# Redesigning a minibinder for inorganic pyrophosphatase

The target is inorganic pyrophosphatase from Leifsonia xyli subsp. xyli.

Target sequence: MTAYDVVIEIPKGSRNKYEVDHETGRVYLDRVLFTAFVYPADYGFFENTLGDDGDPLDVLVLLEYPVFPGVGIKVRPVGVLKMSDEAGGDAKIIAVQHKDPRWQHIQDVNDIPEYTRKEIEHFFARYKDLEPGKFVTIEGWGDAAEAEKIVQAGFANLEAQGH

Starting binder: QNLYPFTPEEYRQIREMFQEALKRGDGELAERIRRLKRRAKLDGPGSPAARELKRLLRRWRAQ

Predicted structure:
Amino acid sequence: MTAYDVVIEIPKGSRNKYEVDHETGRVYLDRVLFTAFVYPADYGFFENTLGDDGDPLDVLVLLEYPVFPGVGIKVRPVGVLKMSDEAGGDAKIIAVQHKDPRWQHIQDVNDIPEYTRKEIEHFFARYKDLEPGKFVTIEGWGDAAEAEKIVQAGFANLEAQGH
Amino acid sequence: QNLYPFTPEEYRQIREMFQEALKRGDGELAERIRRLKRRAKLDGPGSPAARELKRLLRRWRAQ
């Protein structure tokens, strides 16, 4: 089972949208969300990946206790939420800490509790509602195998950029 | 609103420019696009990075 390095930017429960400057490692406040919403899981990115838009791949890590902005976690993917916004398609990989045996019962998307999935969907569908011209359309869930393919494609995209 | 450095249409065009650069193996252009996009997000509308990426986008569209 492959473990991947992610960096958490935004802890679960945060209304603050933090962003890591990838050149310096410094954590910045991008904005406070306009909606009275909080992030439903620890949110960050896969190191050394490129998505279709040139940003690293996004991740939500299911943790019992949130971590600080900037914390690295070794994770394994268990699912993916697919969506699109005003600028095109997007994906949020759902992952758990690789080595923690308390998460062994979560191996695939249907092992994620139903209301955890619903809360994540609702957050991304609605959190930009008060931003002019912004919208999100939820396209559905993919399983762990699909999530793994997306992550591997993200590494391949970075490698191709280097050549 | 001036929260974002680019319009939704500009974001779509930036995405297209980036994907084209990757497809044809132009790693220097791809890297430049992604660095400018992230810097512009941090620095905001009207920043040097945002203006430079808009200039790059205009050149790309003219081809």

All structures and binding outcomes here are predicted by computer, not measured in a laboratory.

## K37H and R38N

Binder K37 forms salt bridges with target D53 and D55, while binder R38 hydrogen-bonds to target H22. What happens with K37H and R38N?

The variant scores far below the starting design and has no reliable binding pose. Removing two positive charges beside an acidic loop is a likely cause.

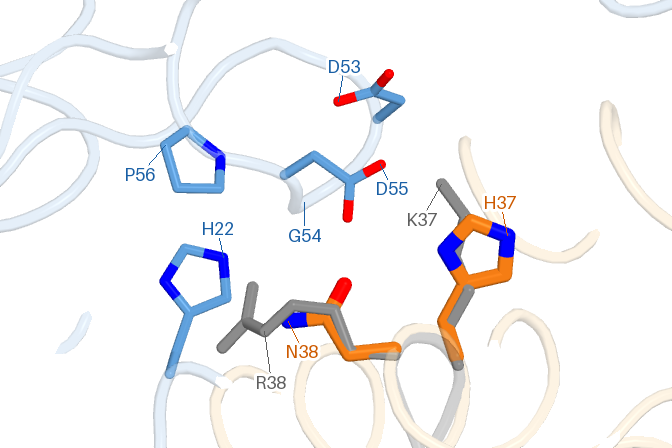
K37H and R38N near target H22, D53 and D55, with old side chains gray, new ones orange and target residues blue. In every panel, a dashed line is a polar contact in that particular model; the text goes by what most predictions agree on, which may be fewer bonds.

## Y11E, A30I, E31R and R55A

Binder Y11 rests on target A87, binder A30 and E31 meet target Q161, and binder R55 has no steady partner. How do Y11E, A30I, E31R and R55A fare?

The calculation disfavors them. The new R31 hydrogen-bonds to the target backbone at Q161 and H163, and binder E11 and I30 keep the old contacts. Elsewhere, binder Y4 loses its hydrogen bonds to target R31 and E131, which may outweigh the gains.

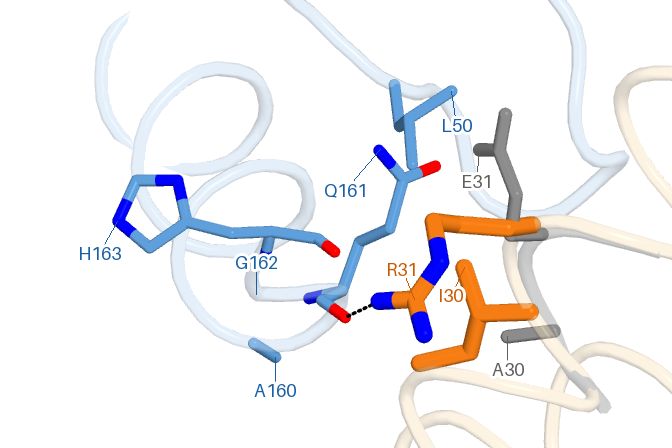
E31R and A30I with target A160, Q161 and H163.

## R12I and R38L

Binder R12 hydrogen-bonds to the backbone of target E86, and binder R38 to target H22. Can the hydrophobic substitutions R12I and R38L take over?

This variant is inferior by the score. The isoleucine still touches target A87 and the leucine target H22, but neither side chain can hydrogen-bond. That loss, along with the reduced positive charge, may explain the drop.

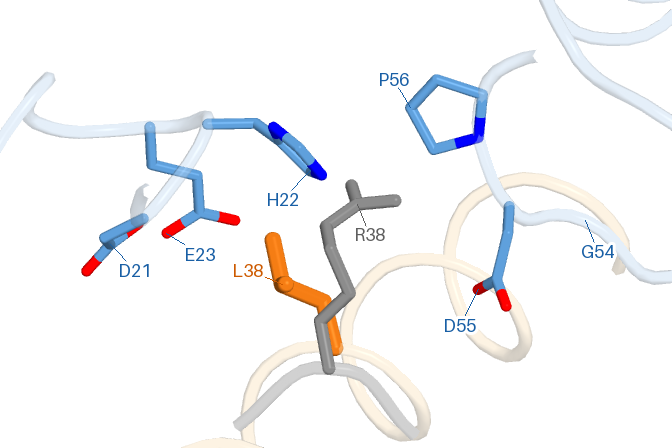
R38L beside target D21, H22 and E23.

## Y4Q, F18E, R34V and K41H

Binder Y4 hydrogen-bonds to target R31 and E131. The binder's F18 and R34 lie against the target's L50–G54 loop, and its K41 pairs with target E19. What do Y4Q, F18E, R34V and K41H do?

They are strongly disfavored by the calculation, and no dependable pose emerges. A glutamate facing target D52 and D53 would be expected to repel them, though any of the four substitutions could contribute.

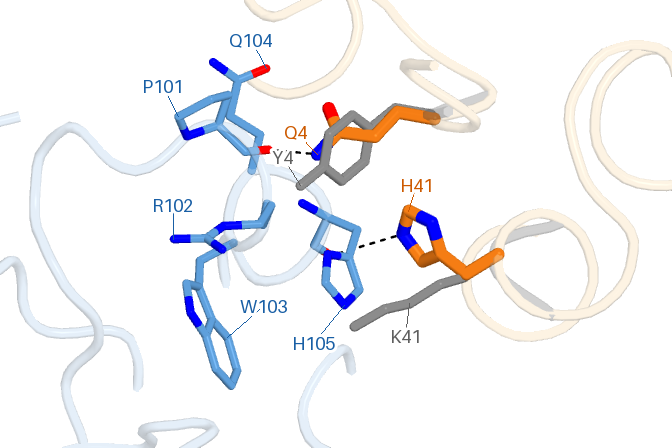
Y4Q and K41H, with the old binder overlaid on the new pose near target P101–H105.

## E31R and R38H

On the binder's second helix, E31 hydrogen-bonds to target Q161 and R38 to target H22. What comes of pairing E31R with R38H?

The pair scores above the start and becomes the current lead. Binder R31 reaches the target backbone at Q161 and G162, while binder H38 hydrogen-bonds to the backbone of target H22. Arginine can donate hydrogen bonds to backbone carbonyls, which glutamate cannot, and that may help here. Still, E31R also appears in an earlier losing variant, and neither substitution is tested alone.

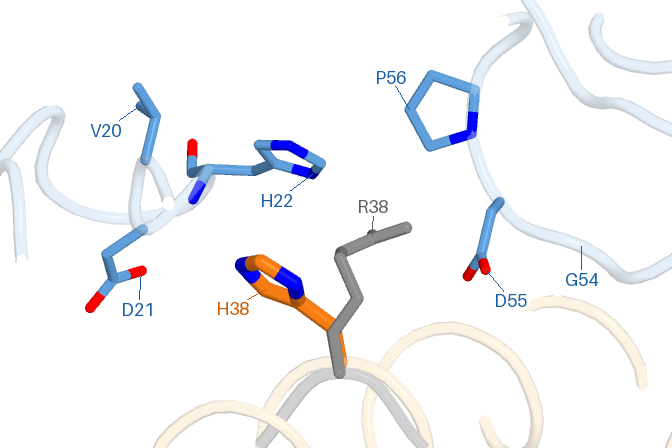
R38H with target V20, D21 and H22.

## R12N, A30Q, H38V and K41N

In the current lead, R12, A30, H38 and K41 contact target E86, Q161, H22 and E19, respectively. How does it respond to R12N, A30Q, H38V and K41N?

By the score, the result is far inferior, and the binder cannot be placed with confidence. It plausibly suffers from losing two positive charges and the histidine's hydrogen bond at once.

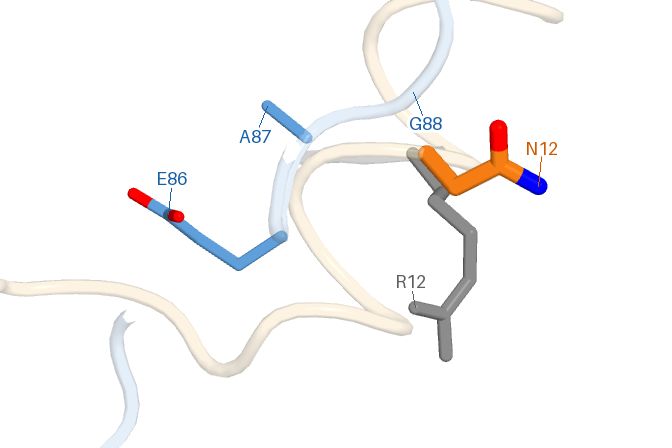
R12N near target E86, A87 and G88.

## Q19R, H38R, K41R and P48R

Binder Q19, H38 and K41 touch target D52, H22 and E19, respectively, while binder P48 makes no lasting contact. What if all four become arginine?

The variant scores below the current lead. New salt bridges link binder R19 to target D52 and binder R41 to target D55, but hydrogen bonds to the target backbone at D52, H22 and Q161 disappear. Even on an acidic surface, extra positive charge seems a poor trade for well-placed hydrogen bonds.

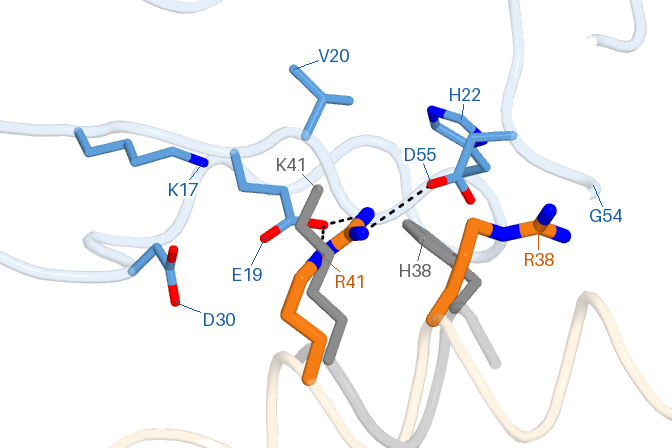
K41R and H38R with target E19, H22 and D55.

## L3I and R24A

Binder L3 nestles against target R31 and F34, while binder R24 has no regular partner. Do L3I and R24A matter?

The score is about level, so the current lead stays. Binder I3 retains only the contact with target R31. Elsewhere, contacts with target E86 and A87 fade as others form with G88 and H163, perhaps balancing out.

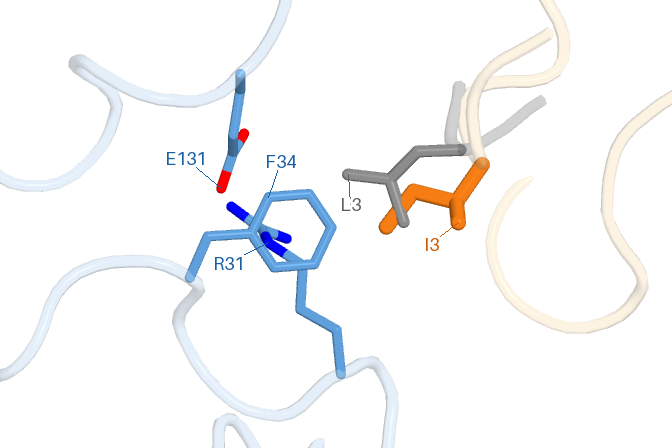
L3I beside target R31, F34 and E131.

## I33L, H38R, L42R and D43E

Binder H38 meets target H22, and binder L42 lies against target E19 and D21. The binder's I33 and D43 lack steady target contacts. Where do I33L, H38R, L42R and D43E take the design?

The calculation has no real preference, and none is kept. Binder R42 gains a salt bridge to target D21, possibly offset by contacts lost elsewhere. Binder R38 hydrogen-bonds to target H22, suggesting that histidine is not the only workable choice there.

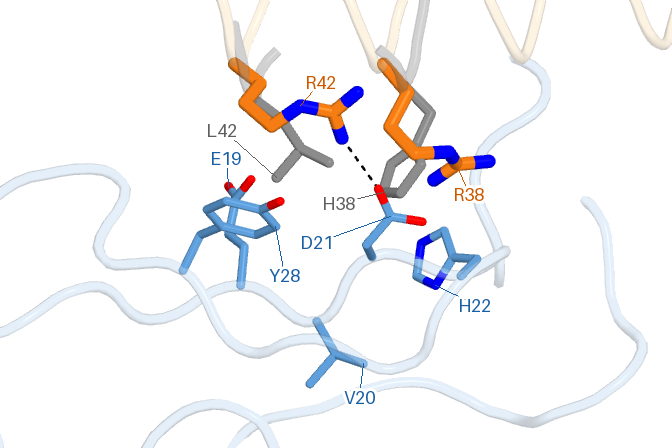
H38R and L42R with target D21, H22 and Y28.

## L3I, Y11E, F18W and H38Q

Binder L3 touches target R31 and F34, while binder Y11, F18 and H38 meet the target's A87, L50–G54 loop and H22, respectively. What is the effect of L3I, Y11E, F18W and H38Q?

The combination is disfavored by the calculation. All four positions keep their partners, and binder Q38 adds hydrogen bonds to target E19 and V20. However, binder K37 loses its salt bridge to target D53. Both variants containing Y11E fall behind, hinting that added negative charge suits this site poorly.

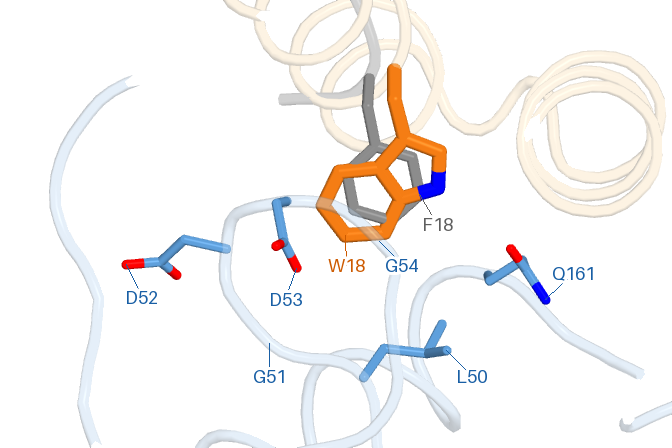
F18W against target L50, D52, D53 and G54.

## R15Q, L22N, R31E and H38L

Binder R15 pairs with target D52 and hydrogen-bonds to the backbone of target G89. Binder L22 and R31 meet the target helix around Q161, and binder H38 contacts target H22. How do R15Q, L22N, R31E and H38L compare?

They score far below the current lead, with no trustworthy pose. The shift toward negative charge and the removal of several hydrogen-bond donors are likely contributors.

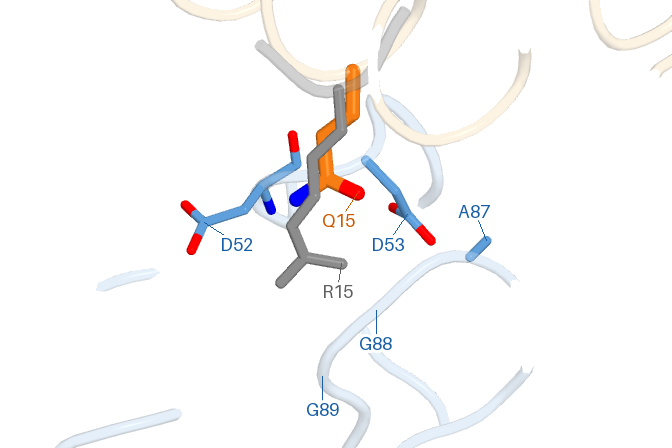
R15Q near target D52, D53 and G89.

## N2S, L3I, F18W and A30S

Binder N2 has no steady partner, while binder L3, F18 and A30 touch the target's R31 and F34, its L50–G54 loop and its Q161, respectively. What follows from N2S, L3I, F18W and A30S?

This variant is superior by the score and becomes the current lead. Binder S30 adds a hydrogen bond to target Q161, and binder W18 covers the same loop with a larger ring. Binder L22 and L42 also gain contacts with target A160 and Y28. Serine's small hydroxyl group is a plausible contributor, but its effect is not isolated. Binder K37 again loses its salt bridge to target D53, so that bridge appears dispensable.

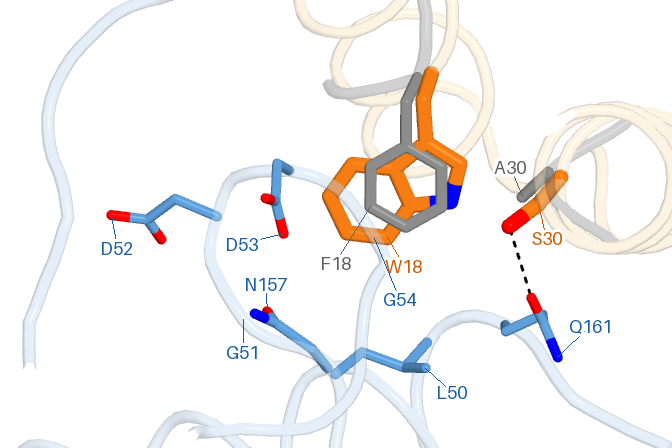
F18W and A30S with target L50–G54, N157 and Q161.

## T7S, Q13E, K23A and L53M

Binder T7, Q13, K23 and L53 make no persistent contact with the target. Do T7S, Q13E, K23A and L53M register?

The variant scores about the same as the current lead and is set aside. The new side chains also stay off the interface, which fits the lack of change.

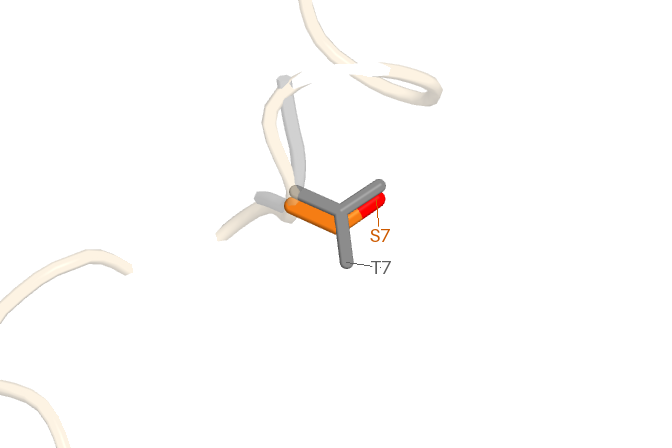
T7S, with no target residue close enough to show.

## T7S, Q13E, E16R and P48A

Like T7 and Q13, the binder's E16 in the first helix and P48 in the third lack steady target partners. What about T7S and Q13E together with E16R and P48A?

The calculation slightly favors this variant, making it the current lead. No contacts change, so they do not explain the small gain.

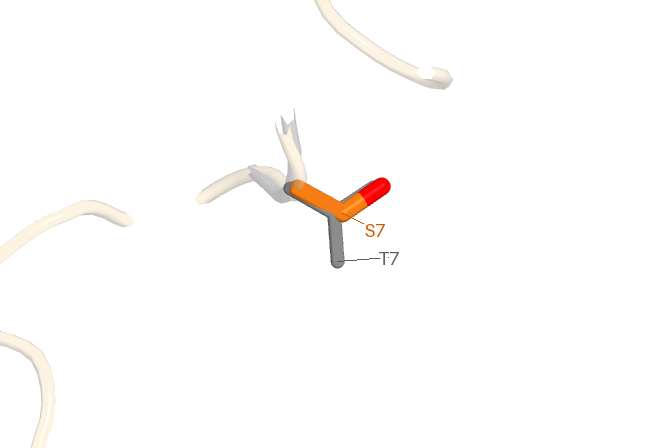
The T7S site in a binder loop, with no target residue in range.

## What this target wants

The best design overall carries N2S, L3I, T7S, Q13E, E16R, F18W, A30S, E31R, R38H and P48A. It scores far above the start, with moderate confidence in its predicted interface.

Final binder: QSIYPFSPEEYREIRRMWQEALKRGDGELSRRIRRLKHRAKLDGPGSAAARELKRLLRRWRAQ

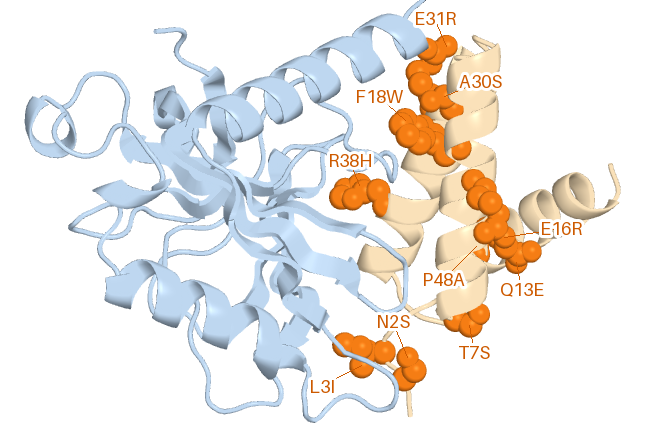
The final complex, with the target pale blue, the binder pale orange and side chains that differ from the start as orange spheres.

The predictions favor positive side chains placed against the target's acidic residues: binder K37 at target D55, and binder R35, R39 and K41 along target E19, D21 and E23. They also favor hydrogen-bond donors that reach the target backbone, including binder R12, R15, Q19 and H38. Arginine can also serve at binder position 38, whereas every variant with leucine or valine there falls behind.

For packing, the favored designs keep an aromatic ring at binder position 18 over the target's L50–G54 loop, along with tyrosines at binder positions 4 and 11 and leucines at 22 and 42. Around target Q161, the best design offers a small polar S30 and a long R31.

The predictions argue against stripping positive charges from the interface, putting glutamate at binder position 11 or 18, or adding arginines at the expense of backbone hydrogen bonds. Because every variant combines substitutions, these preferences for single positions remain inferences.